A leucine on one helix of the target sits in the middle of this site, with both helices of the starting minibinder leaning on it and a lysine one turn away. The target is Cmr5, a CRISPR type III-B protein from Thermotogota. None of these binders has been made or tested, so structures and outcomes alike are computed.

Target sequence: MPTSLELAQWAKKRVNINQDKGTEYKQLVKGLGAMIIQNGLLGTLLYLKAKSKPHHLAVMEDIFEFLKSKGVPNPQNLQFSEEKYLRLTSEVLEMNKWLRRYADILIESKDEGGRDDKRRRVQ

Starting binder, the first running best: QLYLGNYSKDRQALILLTLKVMFAEANEKNPKKRKKLNKLATKLAKRYFKKYGFKGYPFDDDDDDQ

Predicted structure:
Amino acid sequence: MPTSLELAQWAKKRVNINQDKGTEYKQLVKGLGAMIIQNGLLGTLLYLKAKSKPHHLAVMEDIFEFLKSKGVPNPQNLQFSEEKYLRLTSEVLEMNKWLRRYADILIESKDEGGRDDKRRRVQ
Amino acid sequence: QLYLGNYSKDRQALILLTLKVMFAEANEKNPKKRKKLNKLATKLAKRYFKKYGFKGYPFDDDDDDQ
């Protein structure tokens, strides 16, 4: 089991890789946990593939790379173990908490600028 | 429904077929074959979404106007 520090460092690396996906990536990872809870891990992967915009594919790759790091390079293999599927789903949800945190830190939000926009205009 | 075994056999088969093609695409080194696998995987994933839905995101397969 990786420590919280190891998982945080891994997630920071993923967000740095995906920084050019901007607000769309940030908003997608904010909603990813709910998607996984409501639709399952594998259903969420199919959704990201079906949408196929750059930020969808970036998050899909985050999940694939995470599963690969856990020794599951082929997600089909989760069909053979409910315990493993549910455990890895929980681990992806925990990883996503760190993606959300680093996306919030590293990717500028257009929504946060309302008061700053007013200050610029008063200039 | 987090666990795959609670789905119908047809639903499971479509998820697994789609993932098989996605995995094959990820491992394909020939760019032309990889592009064909990409198109197939995307088509299968859209078929799954259209048939079984996705909570929170109804009717978004042709929303280039939006």
């Amino acid at each position: 089991m990786p420590t919280s520090l190891e998982l945080a460092q891994w997630a920071k690396k993923r967000v740095n890789i995906n920084q050019d996906k901007g607000t769309e990536y940030k908003q997608l990872v904010k909603g990813l946990g709910a998607m996984i809870i409501q639709n399952g891990l594998l259903g969420t992967l199919l959704y990201l593939k079906a949408k196929s915009k750059p930020h969808h594919l970036a998050v899909m790759e985050d999940i694939f790379e995470f599963l690969k790091s856990k020794g599951v390079p082929n997600p089909q293999n989760l069909q053979f173990s409910e315990e493993k599927y549910l455990r890895l789903t929980s681990e992806v949800l925990e990883m996503n908490k760190w993606l959300r945190r680093y996306a919030d830190i590293l990717i500028e939000s257009k929504d946060e600028g309302g008061r700053d926009d007013k200050r610029r205009r008063v200039q | 429904q987090l666990y795959l075994g609670n789905y119908s056999k047809d639903r499971q088969a479509l998820i697994l077929l789609t993932l098989k093609v996605m995995f094959a695409e990820a491992n394909e080194k020939n760019p032309k074959k990889r592009k064909k696998l990409n198109k197939l995987a995307t088509k299968l994933a859209k078929r799954y979404f259209k048939k079984y839905g996705f909570k929170g995101y109804p009717f978004d397969d042709d929303d280039d106007d939006q």

The first mutant pairs A45Y with K46L in binder helix 2. A45 lies against target L46 and K49, that same leucine and lysine, plus A50, which binder K46 also touches. The takeaway is that predicted binding deteriorates sharply. No reliable pose emerges. A tyrosine probably cannot fit the alanine's space, though the two swaps can't be separated.

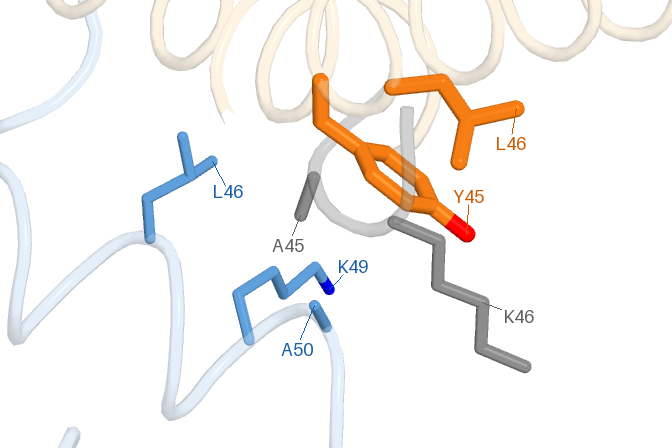
A45Y and K46L beside target L46, K49 and A50, with old side chains gray, new ones orange and target residues blue. Dashes in these pictures mark polar contacts in a single prediction; the description keeps to bonds found in a majority of the models.

L2M changes a residue in the binder's N-terminal loop that rests on target I37. The calculations indicate that it is neutral toward complex formation. The methionine meets target G40 instead, apparently trading one modest contact for another, and the starting design stays.

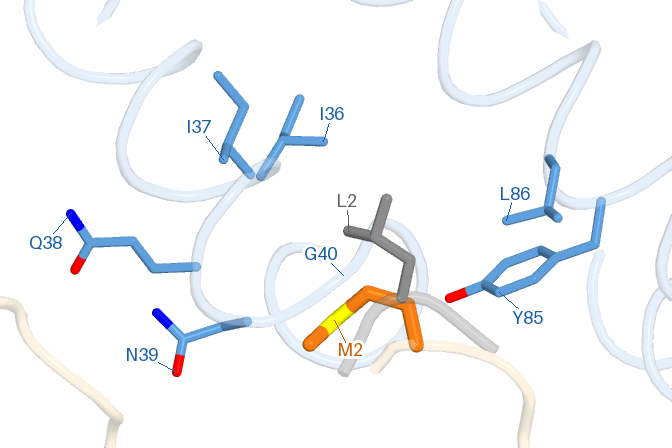
L2M near target I37, G40, Y85 and L86.

G5S adds a side chain where the same loop has no lasting contact with the target. What it produces is essentially unaltered predicted binding, so it is dropped. The serine hydrogen bonds to target E82 through backbone and side chain, but such bonds may do little more than replace those to water.

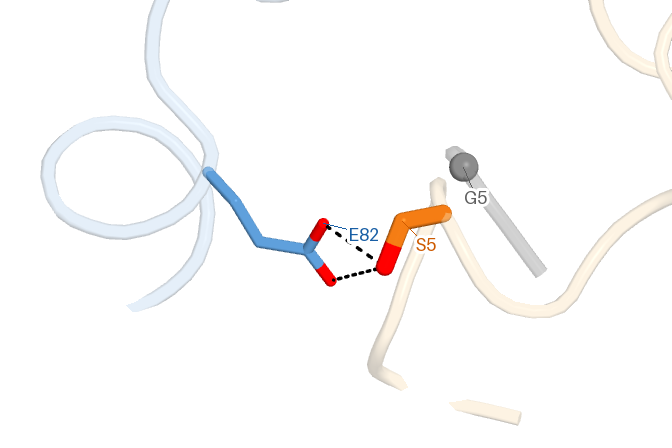
G5S beside target E82.

N38D and Y48F come together in helix 2, where N38 grazes target K49 and Y48 lies on target L46. Should the binder carry both, its affinity is expected to hold steady. D38 forms a salt bridge with K49, perhaps too exposed to add much, and F48 keeps the leucine contact without the hydroxyl. Neither is kept.

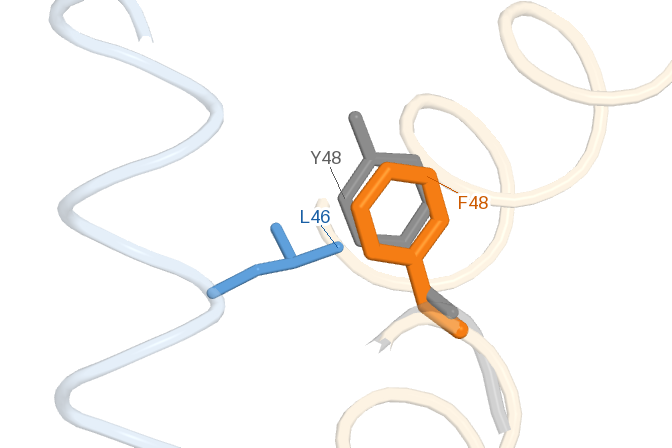
Y48F against target L46.

L19A shortens a helix 1 side chain that sits on target L42 and L46. After this swap, the binder is predicted to hold on more tightly than the running best does, and it takes over that role. A19 still touches L42, while binder M22 gains target L46 and binder F23 gains target F64. Some contacts with target Q76 and Q79 go. The smaller residue likely lets the helix settle closer to the hydrophobic patch.

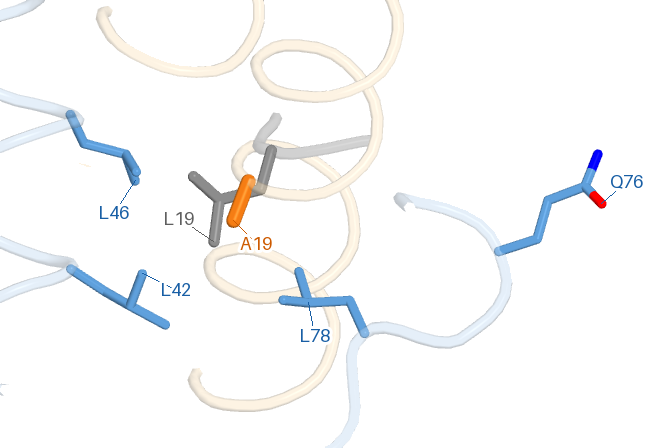
L19A among target L42, L46, Q76 and L78.

On that background come A45W and F54I. Binder A45 contacts target L46, K49 and A50, and F54, in the loop after helix 2, covers target M35, N39 and Y47. The takeaway here is a large drop in predicted binding. W45 retains only A50, and I54 just brushes Y47. The tryptophan may prop helix 2 away while the isoleucine underfills the ring's place, and either could be responsible.

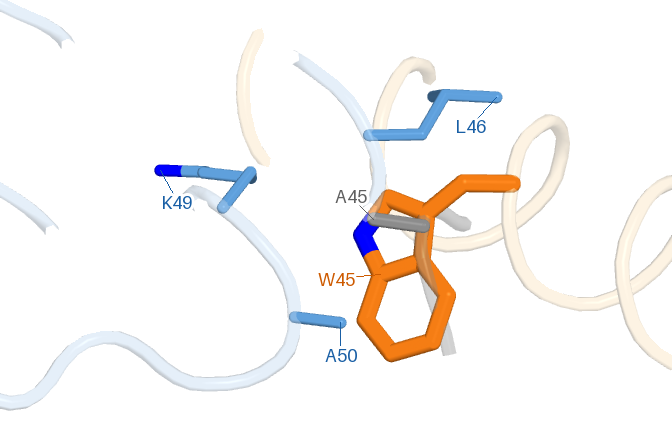
A45W beside target L46, K49 and A50.

Q1D and F59L alter opposite ends of the binder, where Q1 has no stable partner and F59 skims target A50. The calculations show no real effect on complex formation, so neither is kept. D1 makes a backbone-to-backbone hydrogen bond with target Q38, and L59 has no persistent contact. Both changes seem too peripheral to matter here.

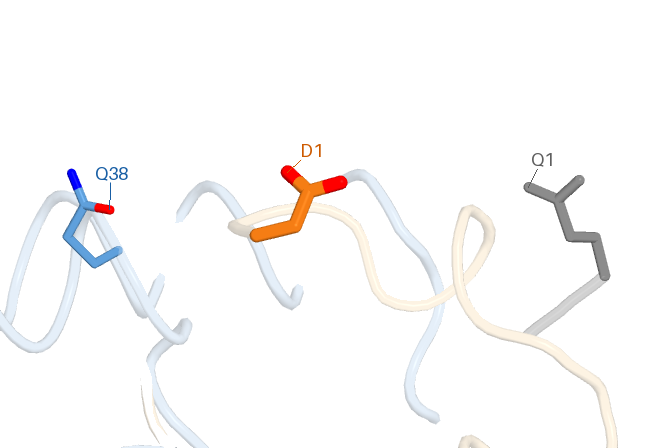
Q1D near target Q38, with the old binder laid onto the new pose.

M22Y replaces a helix 1 methionine nestled among target L45, L46, K49, M60 and F64. What it produces in the model is much weaker binding. The tyrosine reaches only L46 and K49, the pose shifts, and helix 2 loses contacts. The pocket probably suits a flexible, nonpolar chain better than a rigid ring with a polar tip.

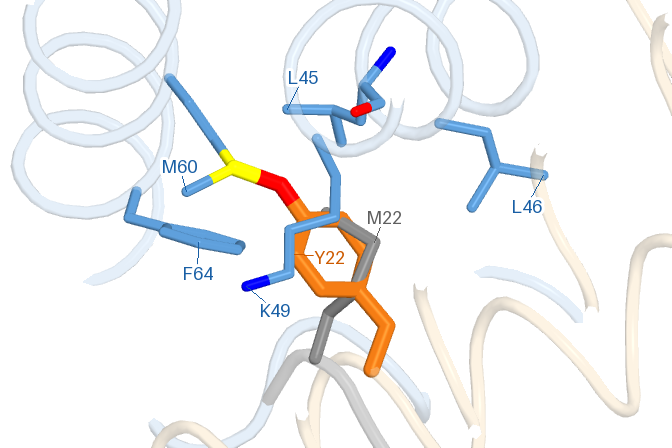
M22Y among target L45, L46, K49, M60 and F64.

A41R changes a helix 2 alanine that lies against target K49. With this swap, affinity is expected to fall steeply. The model finds no dependable pose, plausibly because a long, positive side chain both crowds and repels the lysine.

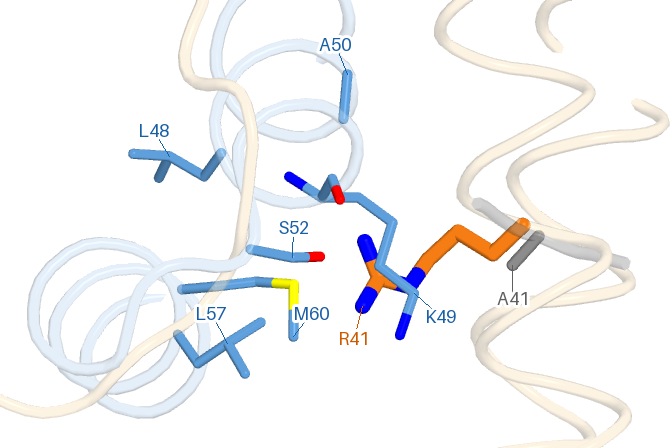
A41R laid onto the earlier design's pose, near target K49, S52, L57 and M60.

Q1S arrives with L2M, at two positions that make no steady contact in the running best. Afterward the binder is predicted to grip more tightly, and both swaps join L19A in the new running best. S1 pairs its backbone with that of target Q38, M2 settles on target I37 and T89, and the backbone of binder L4 bonds to target E82. Together these likely pin down the N-terminus. L2M alone was neutral, but that was before L19A, so neither swap earns sole credit.

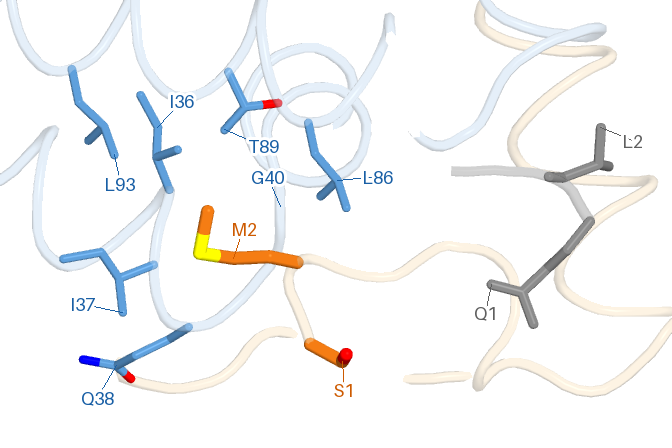
Q1S and L2M near target I37, Q38 and T89, with the old binder laid onto the new pose.

K20R keeps the charge on a helix 1 residue that only just reaches target P75. The takeaway is that predicted binding holds steady, and the lysine stays. The arginine lies more fully on P75, presumably too small a gain at the rim to register.

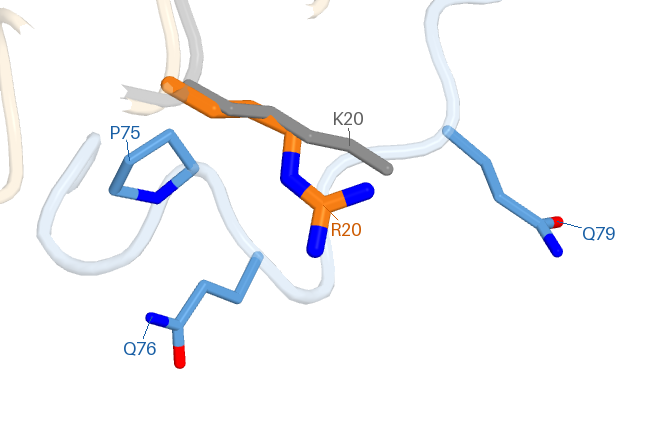
K20R beside target P75, Q76 and Q79.

L4R and M22K put charges at two hydrophobic binder positions. L4 rests on target Y85 and bonds to E82 through its backbone, while M22 fills the pocket around target L45, M60 and F64. The calculations indicate that the pair strongly disfavors complex formation. The binder adopts a different pose, with R4 unengaged and K22 over at target N39 and G40. The cost of burying a charge in the pocket is a likely cause, though L4R may contribute.

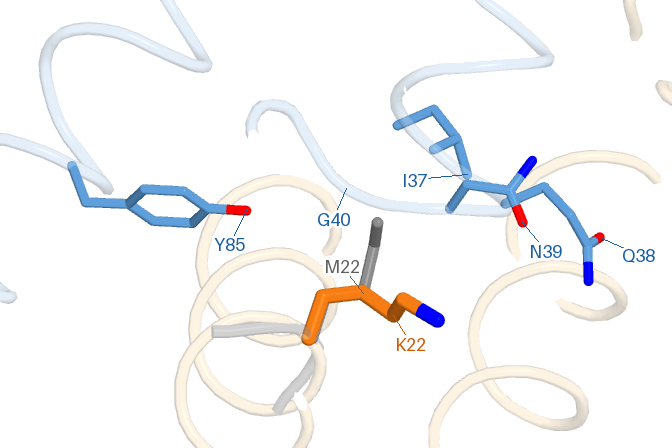
M22K near target N39 and G40, with the old binder laid onto the new pose.

Next are S1A and F23Y. Binder S1 holds the backbone bond to target Q38, and F23 sits among target F64, L67, P75 and L78. What this mutant produces is weaker predicted binding. A1 loses the bond, and Y23 leaves F64, L67 and L78 to lie along target P73 to P75, hydrogen bonding to the V72 backbone. The hydroxyl may draw the ring out of its hydrophobic seat, but neither swap is tried alone.

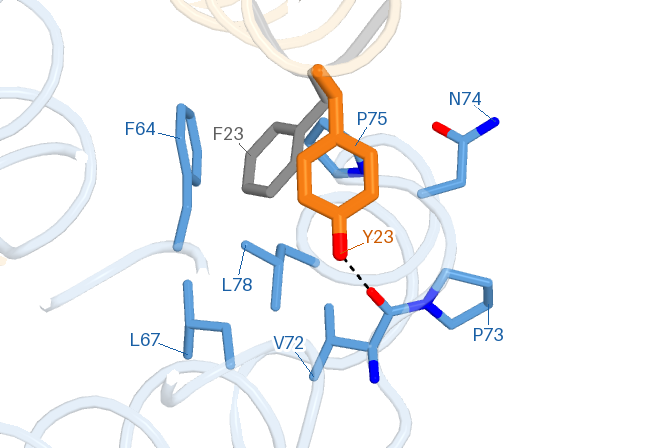
F23Y among target F64, L67, V72, P73, P75 and L78.

I15L and A26K both fall in helix 1, where I15 touches target L42 and L46 and A26 touches target F64. Should the binder carry them, its computed affinity stays about level, so the running best stands. L15 keeps the same partners, and K26 adds salt bridges to target E61 and E65 while still touching F64. Stripping water from those charges may cancel the benefit.

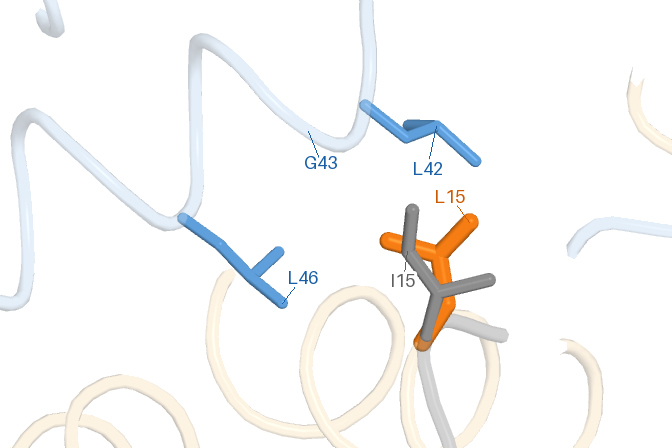
I15L beside target L42, G43 and L46.

A26K returns with N38S, replacing the alanine on target F64 and an asparagine that now hydrogen bonds to target K49. After these swaps, the modelled binder holds on about as tightly as the running best, and neither is adopted. K26 makes the same salt bridges, and S38 preserves the bond to K49, suggesting that position 38 accepts various small polar residues.

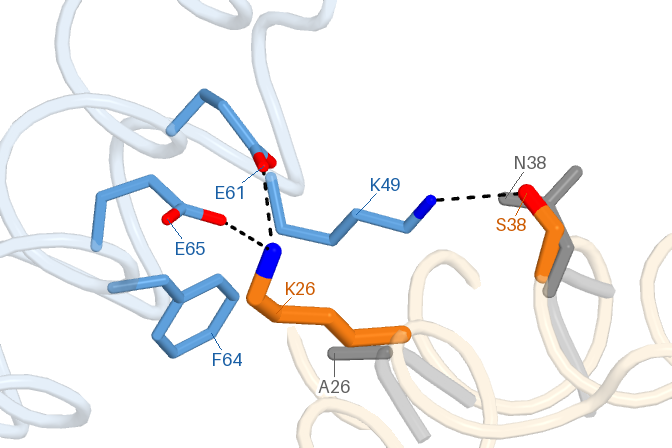
A26K and N38S with target K49, E61, F64 and E65.

I15L is also paired with D62E. Binder I15 lies on target L42 and L46, while D62, in the acidic tail, has no regular partner. The takeaway is unchanged predicted binding, and neither swap is kept. L15 covers the same leucines and E62 stays free, as one might expect of such conservative changes.

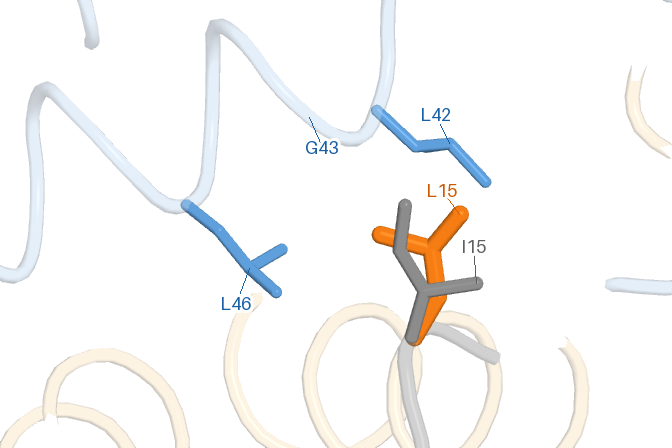
I15L against target L42, G43 and L46.

The best design overall carries Q1S, L2M and L19A, and is predicted to bind better than the start: SMYLGNYSKDRQALILLTAKVMFAEANEKNPKKRKKLNKLATKLAKRYFKKYGFKGYPFDDDDDDQ

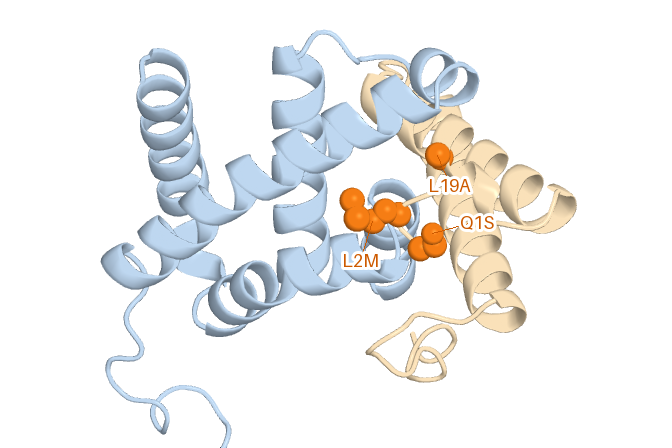
The whole final complex, with the target pale blue, the binder pale orange and the side chains from Q1S, L2M and L19A as orange spheres.

For this target, the predictions favor a close hydrophobic fit around its L42, L46 and F64. On binder helix 1, that means isoleucine or leucine at 15, a small residue at 19, a flexible methionine at 22 and phenylalanine at 23. On helix 2, they favor alanines at 41 and 45 against target K49, with aromatics at 48 and 49 on target L46. Binder E25 and a small polar residue at 38 give that lysine its polar partners.

Outside the helices, the favored design anchors S1, M2 and L4 along target Q38, I37 and Y85, and lays F54 and Y57 over target M35 and Y47. Extra salt bridges at the rim bring no computed gain. The mutants that fare poorly suggest avoiding bulk at binder positions 41 and 45, a ring or charge at 22 and, less certainly, a hydroxyl at 23, a charge at 4 or loss of the ring at 54.